Engineer: The target is a thioesterase superfamily protein from Flavobacteriia: MIDTKLPVFEKKRTVTASEIDDLNHVNNVVYVQWAADVASEHWQTVGTPEMLENYGWIMLKHCIEYKKAAVLGDEILLRTQVGRATNVRYQRFIEIYNASSMDLLAKTTSDWCAIDKTGKPVKISQEIRDLFETL

The starting binder is a nanobody, numbered sequentially along its chain: QVQLVESGGGLVRPGGSLRLSCAASGSSISGYNMGWYRQAPGKQRELVARISIGGSTDYADSVKGRFTISRDNAKNAVYLQMNSLKPEDTAVYYCNAYVSLFIIWDYWGQGTQVTVSS

Predicted complex (target, then binder):
């Protein structure tokens, strides 16, 4: 759950025609893609050039709850925050809203494992933890 | 893994235009989200533009209406058309390729210098 007393990364985007299924709603898989994109973009924003060149993340678990449909042309607000970290894992929360109504459309909880250039798990440094936990 | 090489930077007068190119090799860019970032001396690297696998675009407010990102998957290239250039656009411009579903990983080019000066 996102704690508004701690830093939150946000992104807005507009629903496009390619994201709409035969029922004229955003395809549920698209919500998963949006969640993954905002997580990546948060990392791109806080990571140093060295970190971005040498480290990445593998998704180990992804849980999503679908609350409400979105339709073509809707403005979407994505909000994300990291949660608990272990030696090699970081929890992440993502909430997806209709930006006009502030209705919650979906929410996710995911676990990510830090990896190096060879794809092997690596320890999450204190420097990385500090970057995610400050804005 | 993908390798990225930027080109098209240079010196231009205010109000001028440049087109940056990012040539990719080693993998098809069709599986990557692509972006342009820039870094001015003494400043942090900042987003300029992104283009998703599906063609959806995102721009920094400072460049909206002046810059256009595009991709050509057949040529394995990404472009940044920069119009109405200002001295504030002076920076090293970096091409970025990234994946986000299941794996988060970023690839970067070496950068190309853009200087906007009278």
């Amino acid at each position: 759950m996102i704690d508004t007393k701690l830093p939150v990364f946000e992104k807005k985007r507009t629903v496009t025609a390619s994201e709409i299924d035969d029922l004229n709603h955003v395809n549920n898989v698209v919500y998963v893609q949006w969640a993954a994109d905002v997580a990546s973009e948060h990392w791109q924003t806080v990571g140093t050039p060295e970190m971005l060149e040498n480290y990445g993340w593998i998704m180990l678990k992804h849980c999503i709850e679908y609350k409400k449909a979105a339709v073509l042309g809707d403005e979407i607000l994505l909000r994300t925050q990291v949660g608990r970290a272990t030696n090699v894992r970081y929890q992440r929360f993502i909430e997806i809203y209709n930006a006009s109504s502030m209705d919650l459309l979906a929410k996710t909880t995911s676990d990510w494992c830090a990896i190096d250039k060879t794809g092997k798990p690596v320890k999450i440094s204190q420097e990385i933890r500090d970057l995610f936990e400050t804005l | 893994q993908v390798q990225l090489v930027e080109s098209g930077g240079g010196l231009v007068r205010p109000g001028g235009s440049l087109r940056l190119s990012c040539a990719a090799s080693g993998s098809s860019i069709s599986g990557y989200n692509m972006g342009w970032y820039r870094q001015a001396p003494g400043k942090q690297r900042e987003l300029v533009a992104r283009i998703s696998i599906g063609g959806s675009t995102d721009y920094a407010d400072s460049v909206k209406g002046r810059f256009t990102i595009s991709r050509d998957n057949a040529k394995n290239a990404v472009y940044l058309q920069m119009n109405s250039l200002k001295p504030e656009d002076t920076a090293v411009y970096y091409c970025n390729a990234y994946v986000s579903l299941f794996i988060i990983w970023d690839y970067w080019g070496q950068g190309t210098q853009v200087t906007v000066s009278s």

Analyst: All structures and binding effects here are computed predictions, not laboratory measurements.

Engineer: Is there any binding penalty from S100T, in the binder's CDR3 loop?

Analyst: None; the prediction is a gain, so this becomes the working design. Threonine keeps serine's hydrogen bonds to target Q33 and D37, and its packing extends from target A36 to D37 and S40. The added methyl probably improves the fit without sacrificing the hydroxyl.

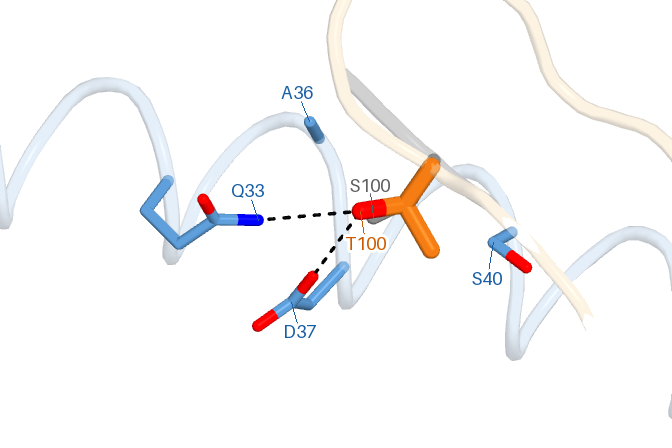
S100T beside target Q33, A36, D37 and S40, with the old side chain gray, the new one orange and target residues blue. Throughout, dashed lines are the polar contacts of just the one model drawn; the text counts only contacts that most of the models share.

Engineer: Does F102P, also in CDR3, make a better binder?

Analyst: Yes, it is predicted to, and it carries forward. The phenyl ring's contact with target M59 goes, but the backbone hydrogen bond to M59 stays, and binder L101 now rests against target A36 and M59. Proline's restricted backbone may hold the loop in a favorable shape.

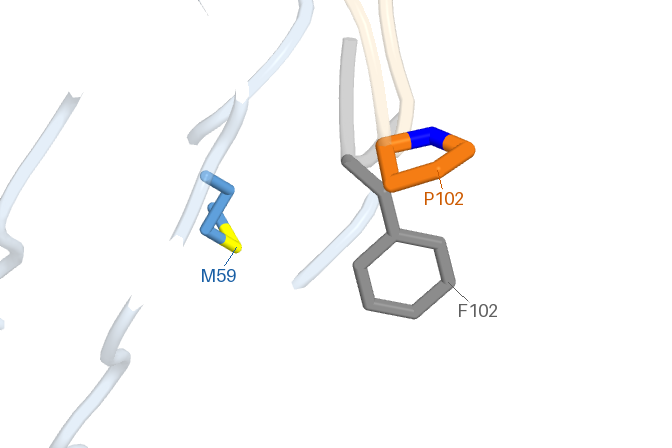
F102P beside target M59.

Engineer: How does V99F in CDR3 affect affinity?

Analyst: Predicted affinity falls, so valine stays. Either residue only grazes target S40, and the contacts don't explain the loss.

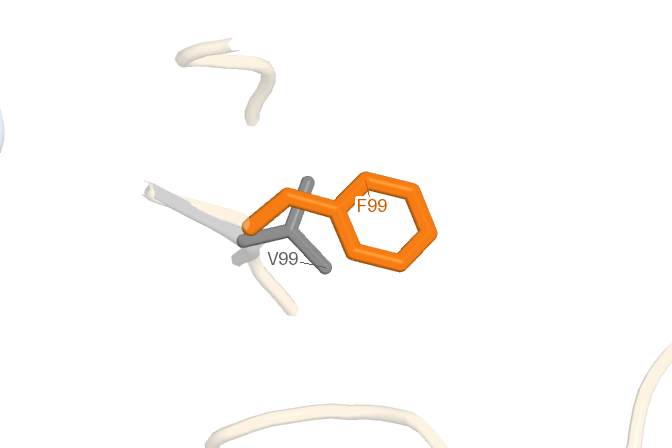
V99F, with no target residue near enough to draw.

Engineer: True or false: N96Y, at the base of CDR3, binds about as well as the working design.

Analyst: False; it is predicted to bind worse. Tyrosine preserves the hydrogen bond to target Q44 and also presses against that residue, while binder Y37 loses its own packing there. The larger ring may simply displace a useful neighbor.

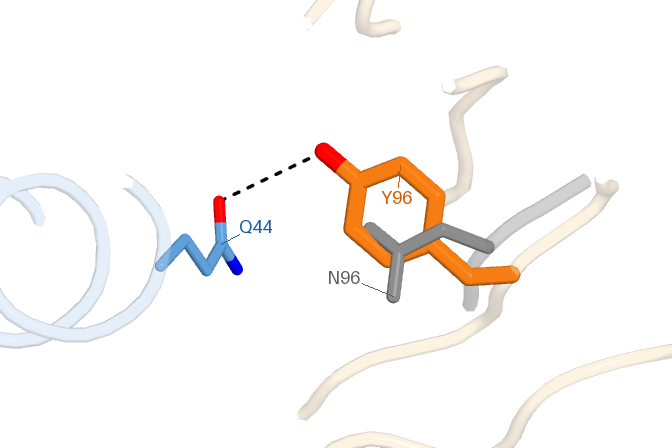
N96Y beside target Q44.

Engineer: Does I104F in CDR3 cost any binding?

Analyst: Yes, the predicted penalty is large. Isoleucine nestles among target A39, S40, W57 and W112. Phenylalanine retains the backbone bond to W57 but trades A39 and W112 for target W43 and Q44. Hydrogen bonds from binder R50 to target Q44 and binder T100 to target D37 also disappear, suggesting that the ring unsettles the surrounding interface.

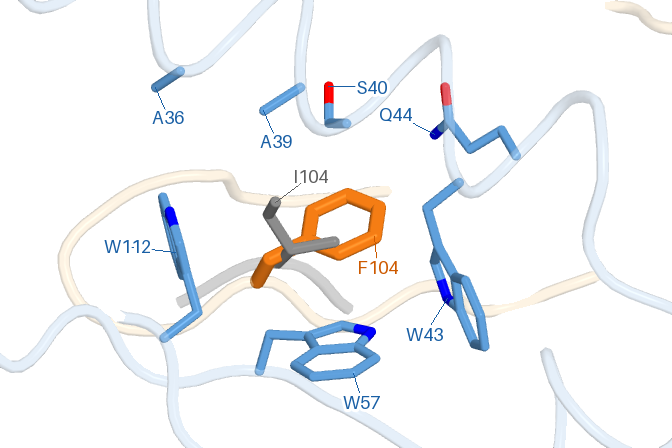
I104F among target A39, S40, W43, Q44, W57 and W112.

Engineer: Is the N96E candidate a better binder than the working design?

Analyst: No, its computed binding is far poorer. Glutamate still hydrogen-bonds to target Q44, and binder D106 gains contact with Q44, so the contacts offer no clear cause. An added negative charge may be costly near a target helix bearing D37 and E41.

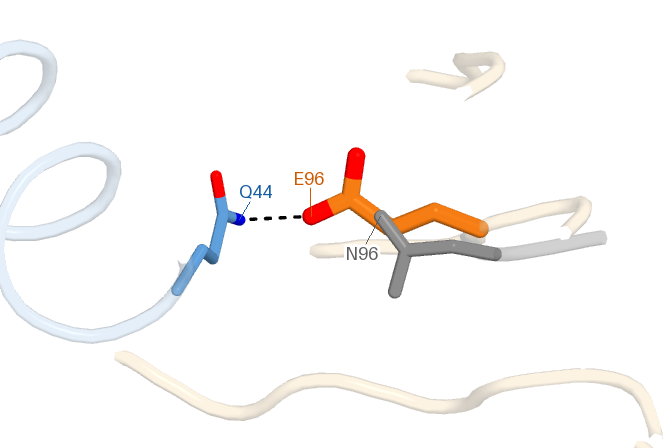
N96E beside target Q44.

Engineer: What does P102V do to affinity?

Analyst: Modelled affinity decreases. The backbone bond to target M59 survives, but binder L101 no longer leans on M59. That fits the idea that proline positions its neighbor.

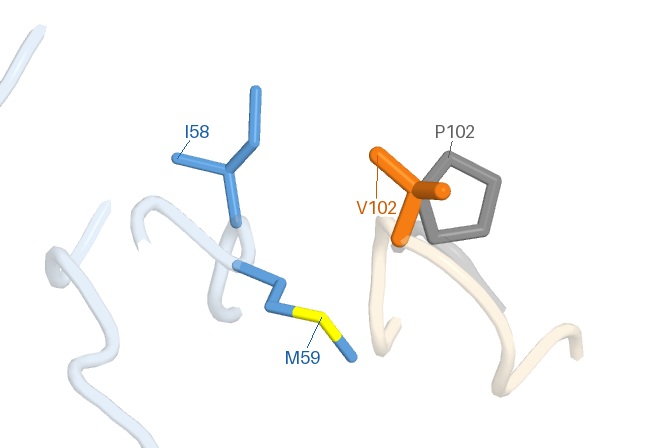
P102V beside target I58 and M59.

Engineer: Suppose I claim that L101V in CDR3 leaves binding about the same.

Analyst: The prediction disagrees: binding weakens. Leucine spans target Q33, A36 and M59, whereas valine reaches only A36. Both are hydrophobic, so the shorter reach is the likely problem.

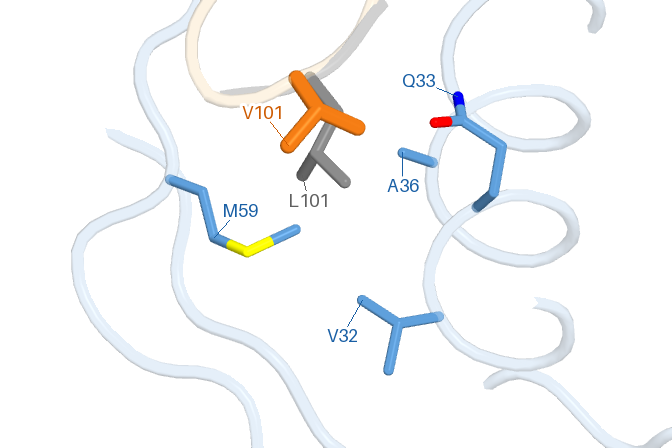
L101V among target V32, Q33, A36 and M59.

Engineer: Any penalty from R50N in CDR2?

Analyst: None; predicted binding improves, and the change joins S100T and F102P in the working design. Arginine lies against target E41 and hydrogen-bonds to target Q44, but also sits near the target's positive K11. Asparagine makes no lasting contact, while binder D106 and W108 gain packing on Q44 and binder T100 loses its packing on target D37. Relief of charge repulsion may outweigh the lost contacts.

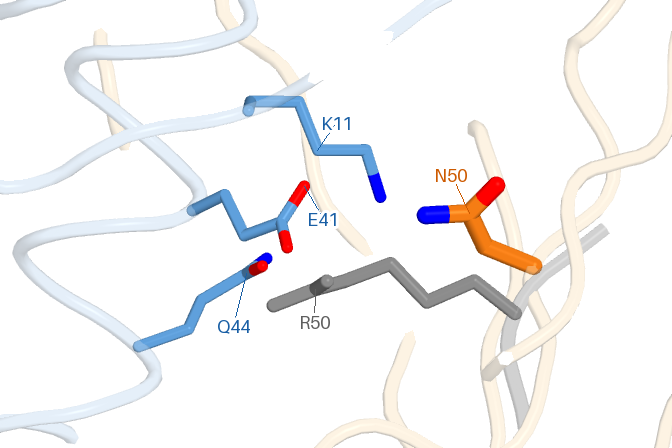
R50N near target K11, E41 and Q44.

Engineer: Does D58F, also in CDR2, give a better binder?

Analyst: No, it is expected to bind far worse. Aspartate forms a salt bridge with target K11, despite lying near the target's negative E41. Phenylalanine instead rests against target K11 and K12, apparently a poor substitute for pairing opposite charges.

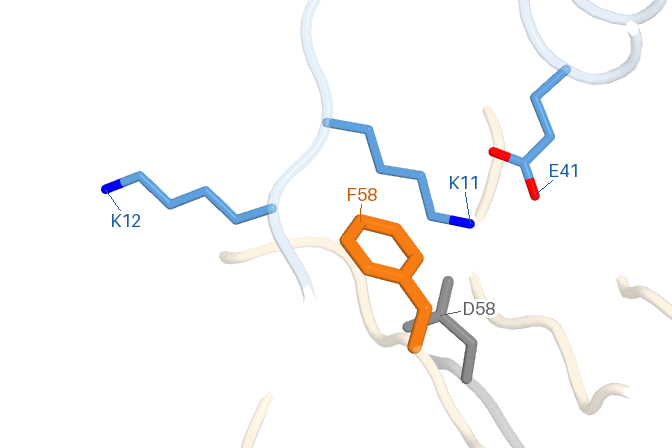
D58F near target K11, K12 and E41.

Engineer: Evaluate the effect of I103P, in CDR3, on affinity.

Analyst: Predicted affinity drops sharply. Isoleucine sits against target I58, while the proline candidate cannot be placed reliably on the target, leaving its contacts unknown. A second consecutive proline might distort the stretch that pairs with the target's strand.

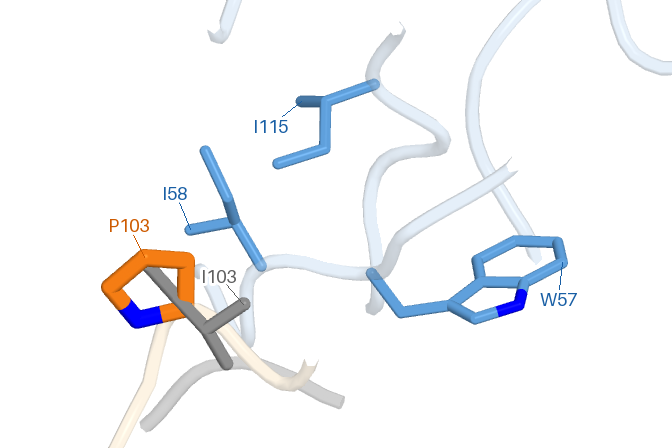
I103P near target W57, I58 and I115.

Engineer: True or false: with R50N now present, P102V binds about as well as the working design.

Analyst: False; here it is predicted to bind far worse. The bond to target M59 again persists, but binder L101 loses contact with target A36, and the binder's framework R45 loses its hydrogen bonds to the backbone of target Q44 and G47. The disturbance seems to spread beyond the loop.

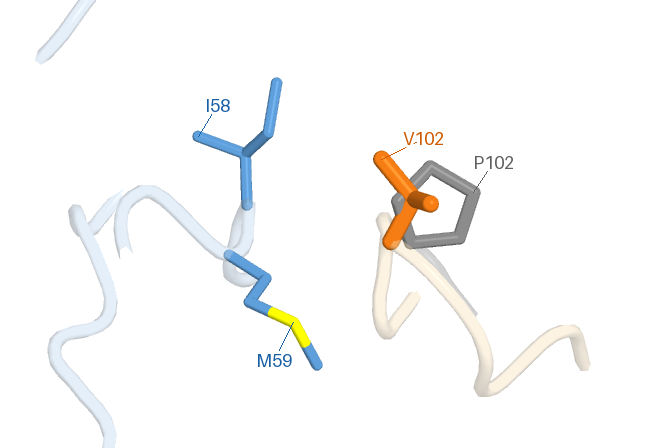
P102V next to target I58 and M59.

Engineer: Does I104W carry a binding penalty?

Analyst: Yes, a large predicted one. Tryptophan retains isoleucine's contacts and adds target W43, yet binder T100 loses its hydrogen bond to target D37 and its packing on target S40. As with phenylalanine, extra bulk here appears to compromise the fit nearby.

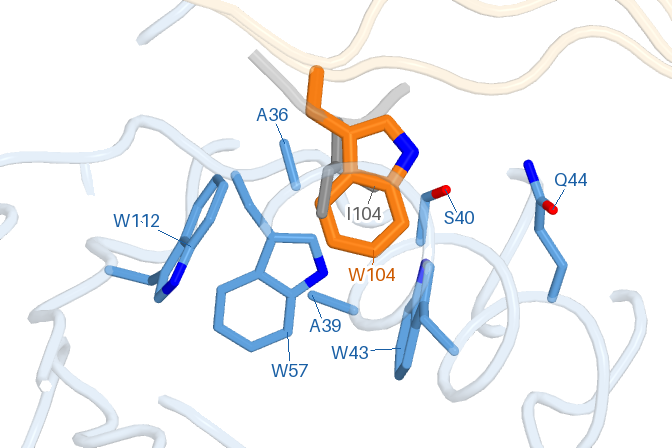
I104W among target A39, S40, W43, W57 and W112.

Engineer: Is the candidate with D106N, late in CDR3, the better binder?

Analyst: No, it is modelled as the poorer one. Asparagine maintains the hydrogen bond to target Q44 but loses aspartate's packing against it. The two are similar in size, so the charge may help seat this side chain.

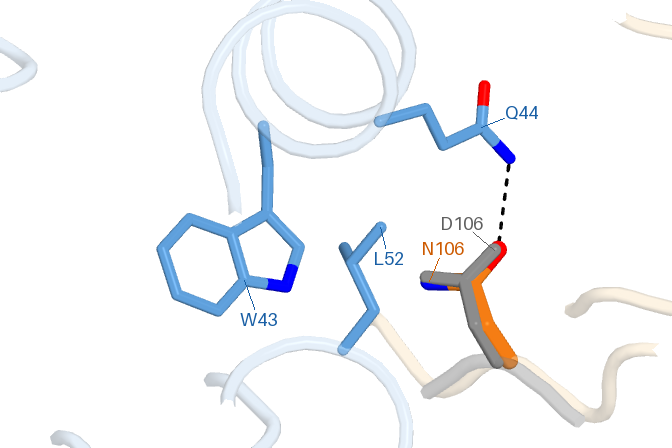
D106N near target W43, Q44 and L52.

Engineer: How does affinity respond to P102S?

Analyst: Computed affinity falls steeply. Serine keeps the backbone bond to target M59, but binder L101 loses its M59 contact and binder R45 its bonds to target Q44 and G47. A more flexible loop could account for this.

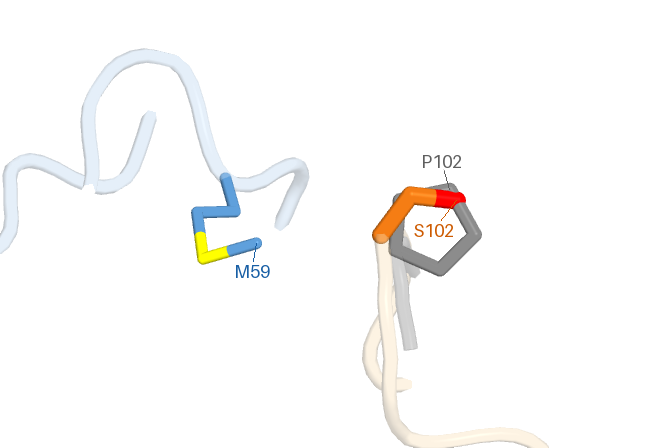
P102S beside target M59.

Engineer: Claim: N96R and the working design bind about equally.

Analyst: False; N96R is predicted to bind worse. Asparagine now only brushes target Q44. Arginine packs against it, hydrogen-bonds to target S40 and forms a salt bridge with target E41. However, binder Y37 switches its hydrogen bond from Q44 to E41, binder R45 loses its bond to target G47, and binder D58 loses its salt bridge to target K11. The new contacts seem to cost more than they supply.

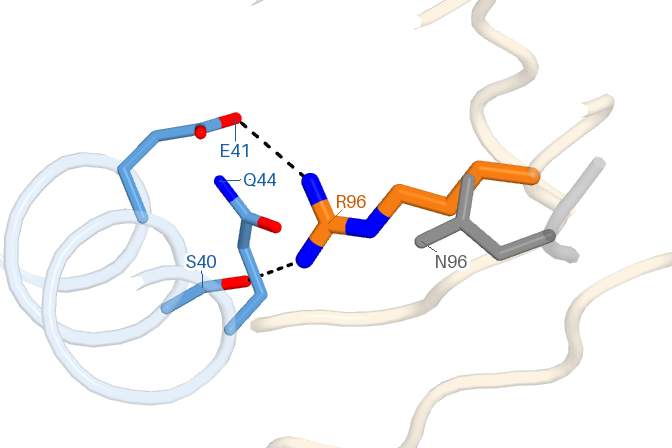
N96R near target S40, E41 and Q44.

Engineer: Is there a cost to Y98L in CDR3?

Analyst: Yes, a heavy one in predicted binding. Tyrosine lies against target Q44, and its broad ring may support a fit that leucine cannot. That is tentative, because the leucine candidate has no dependable bound arrangement.

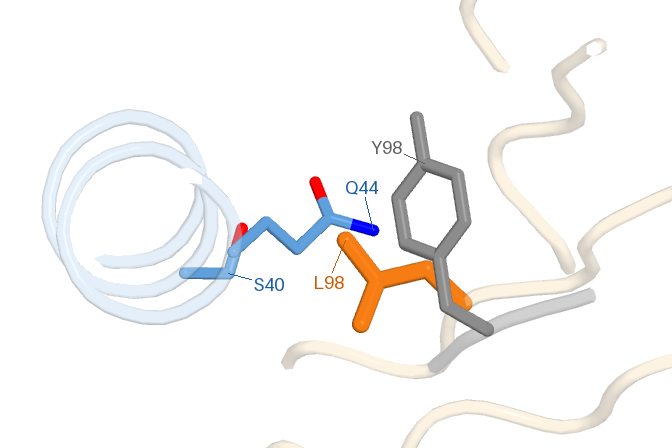
Y98L near target S40 and Q44.

Engineer: Does P102I bind better than the working design?

Analyst: No, the prediction is far worse. The backbone bond to target M59 remains, but binder L101 loses contact with both target A36 and M59. Every alternative to proline here, polar or hydrophobic, leaves L101 less well packed, which points to backbone shape.

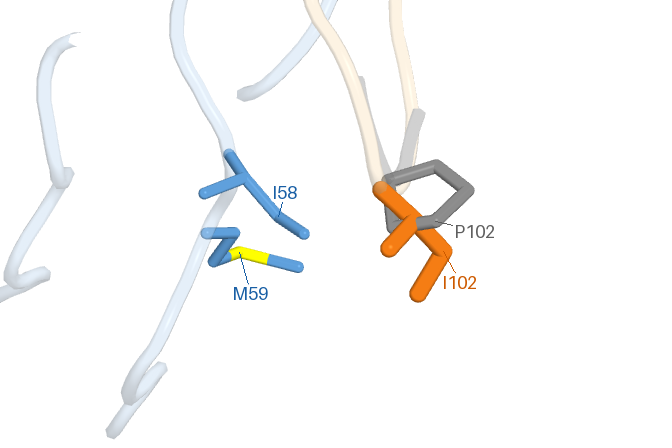
P102I beside target I58 and M59.

Engineer: Which design is best overall?

Analyst: The one combining S100T, F102P and R50N. It is predicted to bind far better than the start, with a confidently modelled interface: QVQLVESGGGLVRPGGSLRLSCAASGSSISGYNMGWYRQAPGKQRELVANISIGGSTDYADSVKGRFTISRDNAKNAVYLQMNSLKPEDTAVYYCNAYVTLPIIWDYWGQGTQVTVSS

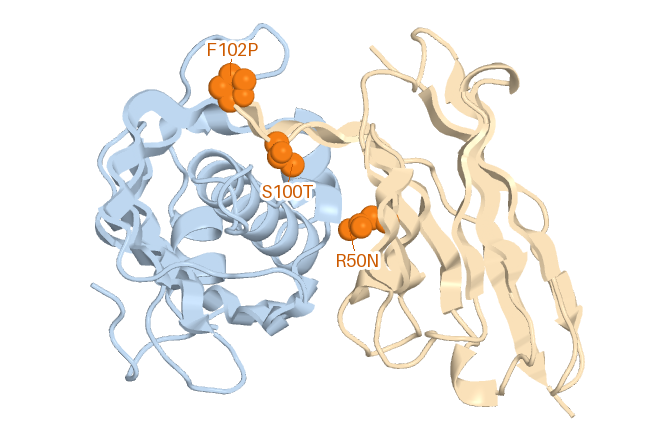
The final complex, with the target pale blue, the binder pale orange and the side chains from S100T, F102P and R50N as orange spheres.

Engineer: What does this target want from a binder?

Analyst: The predictions favor a CDR3 that pairs with the target's strand, through backbone bonds from binder P102 to target M59 and binder I104 to target W57. On the binder, they favor threonine's hydroxyl and methyl at 100, leucine's reach at 101, rigid proline at 102 and aliphatic isoleucines at 103 and 104. Binder W105, never varied, covers target N54 to G56 and I115 to K117.

On the adjoining helix, target Q44 is a hub for binder Y37, Y98, D106 and W108, which supply aromatic surfaces and hydrogen bonds. Binder R45 bonds to the nearby target backbone. Near target K11, the preference is for acidic D58 and neutral N50 on the binder.

The predictions argue against aromatic rings at binder positions 58, 99 and 104, larger residues at 96, proline at 103, leucine at 98 and asparagine at 106. Added contacts appear to help only when the surrounding fit survives.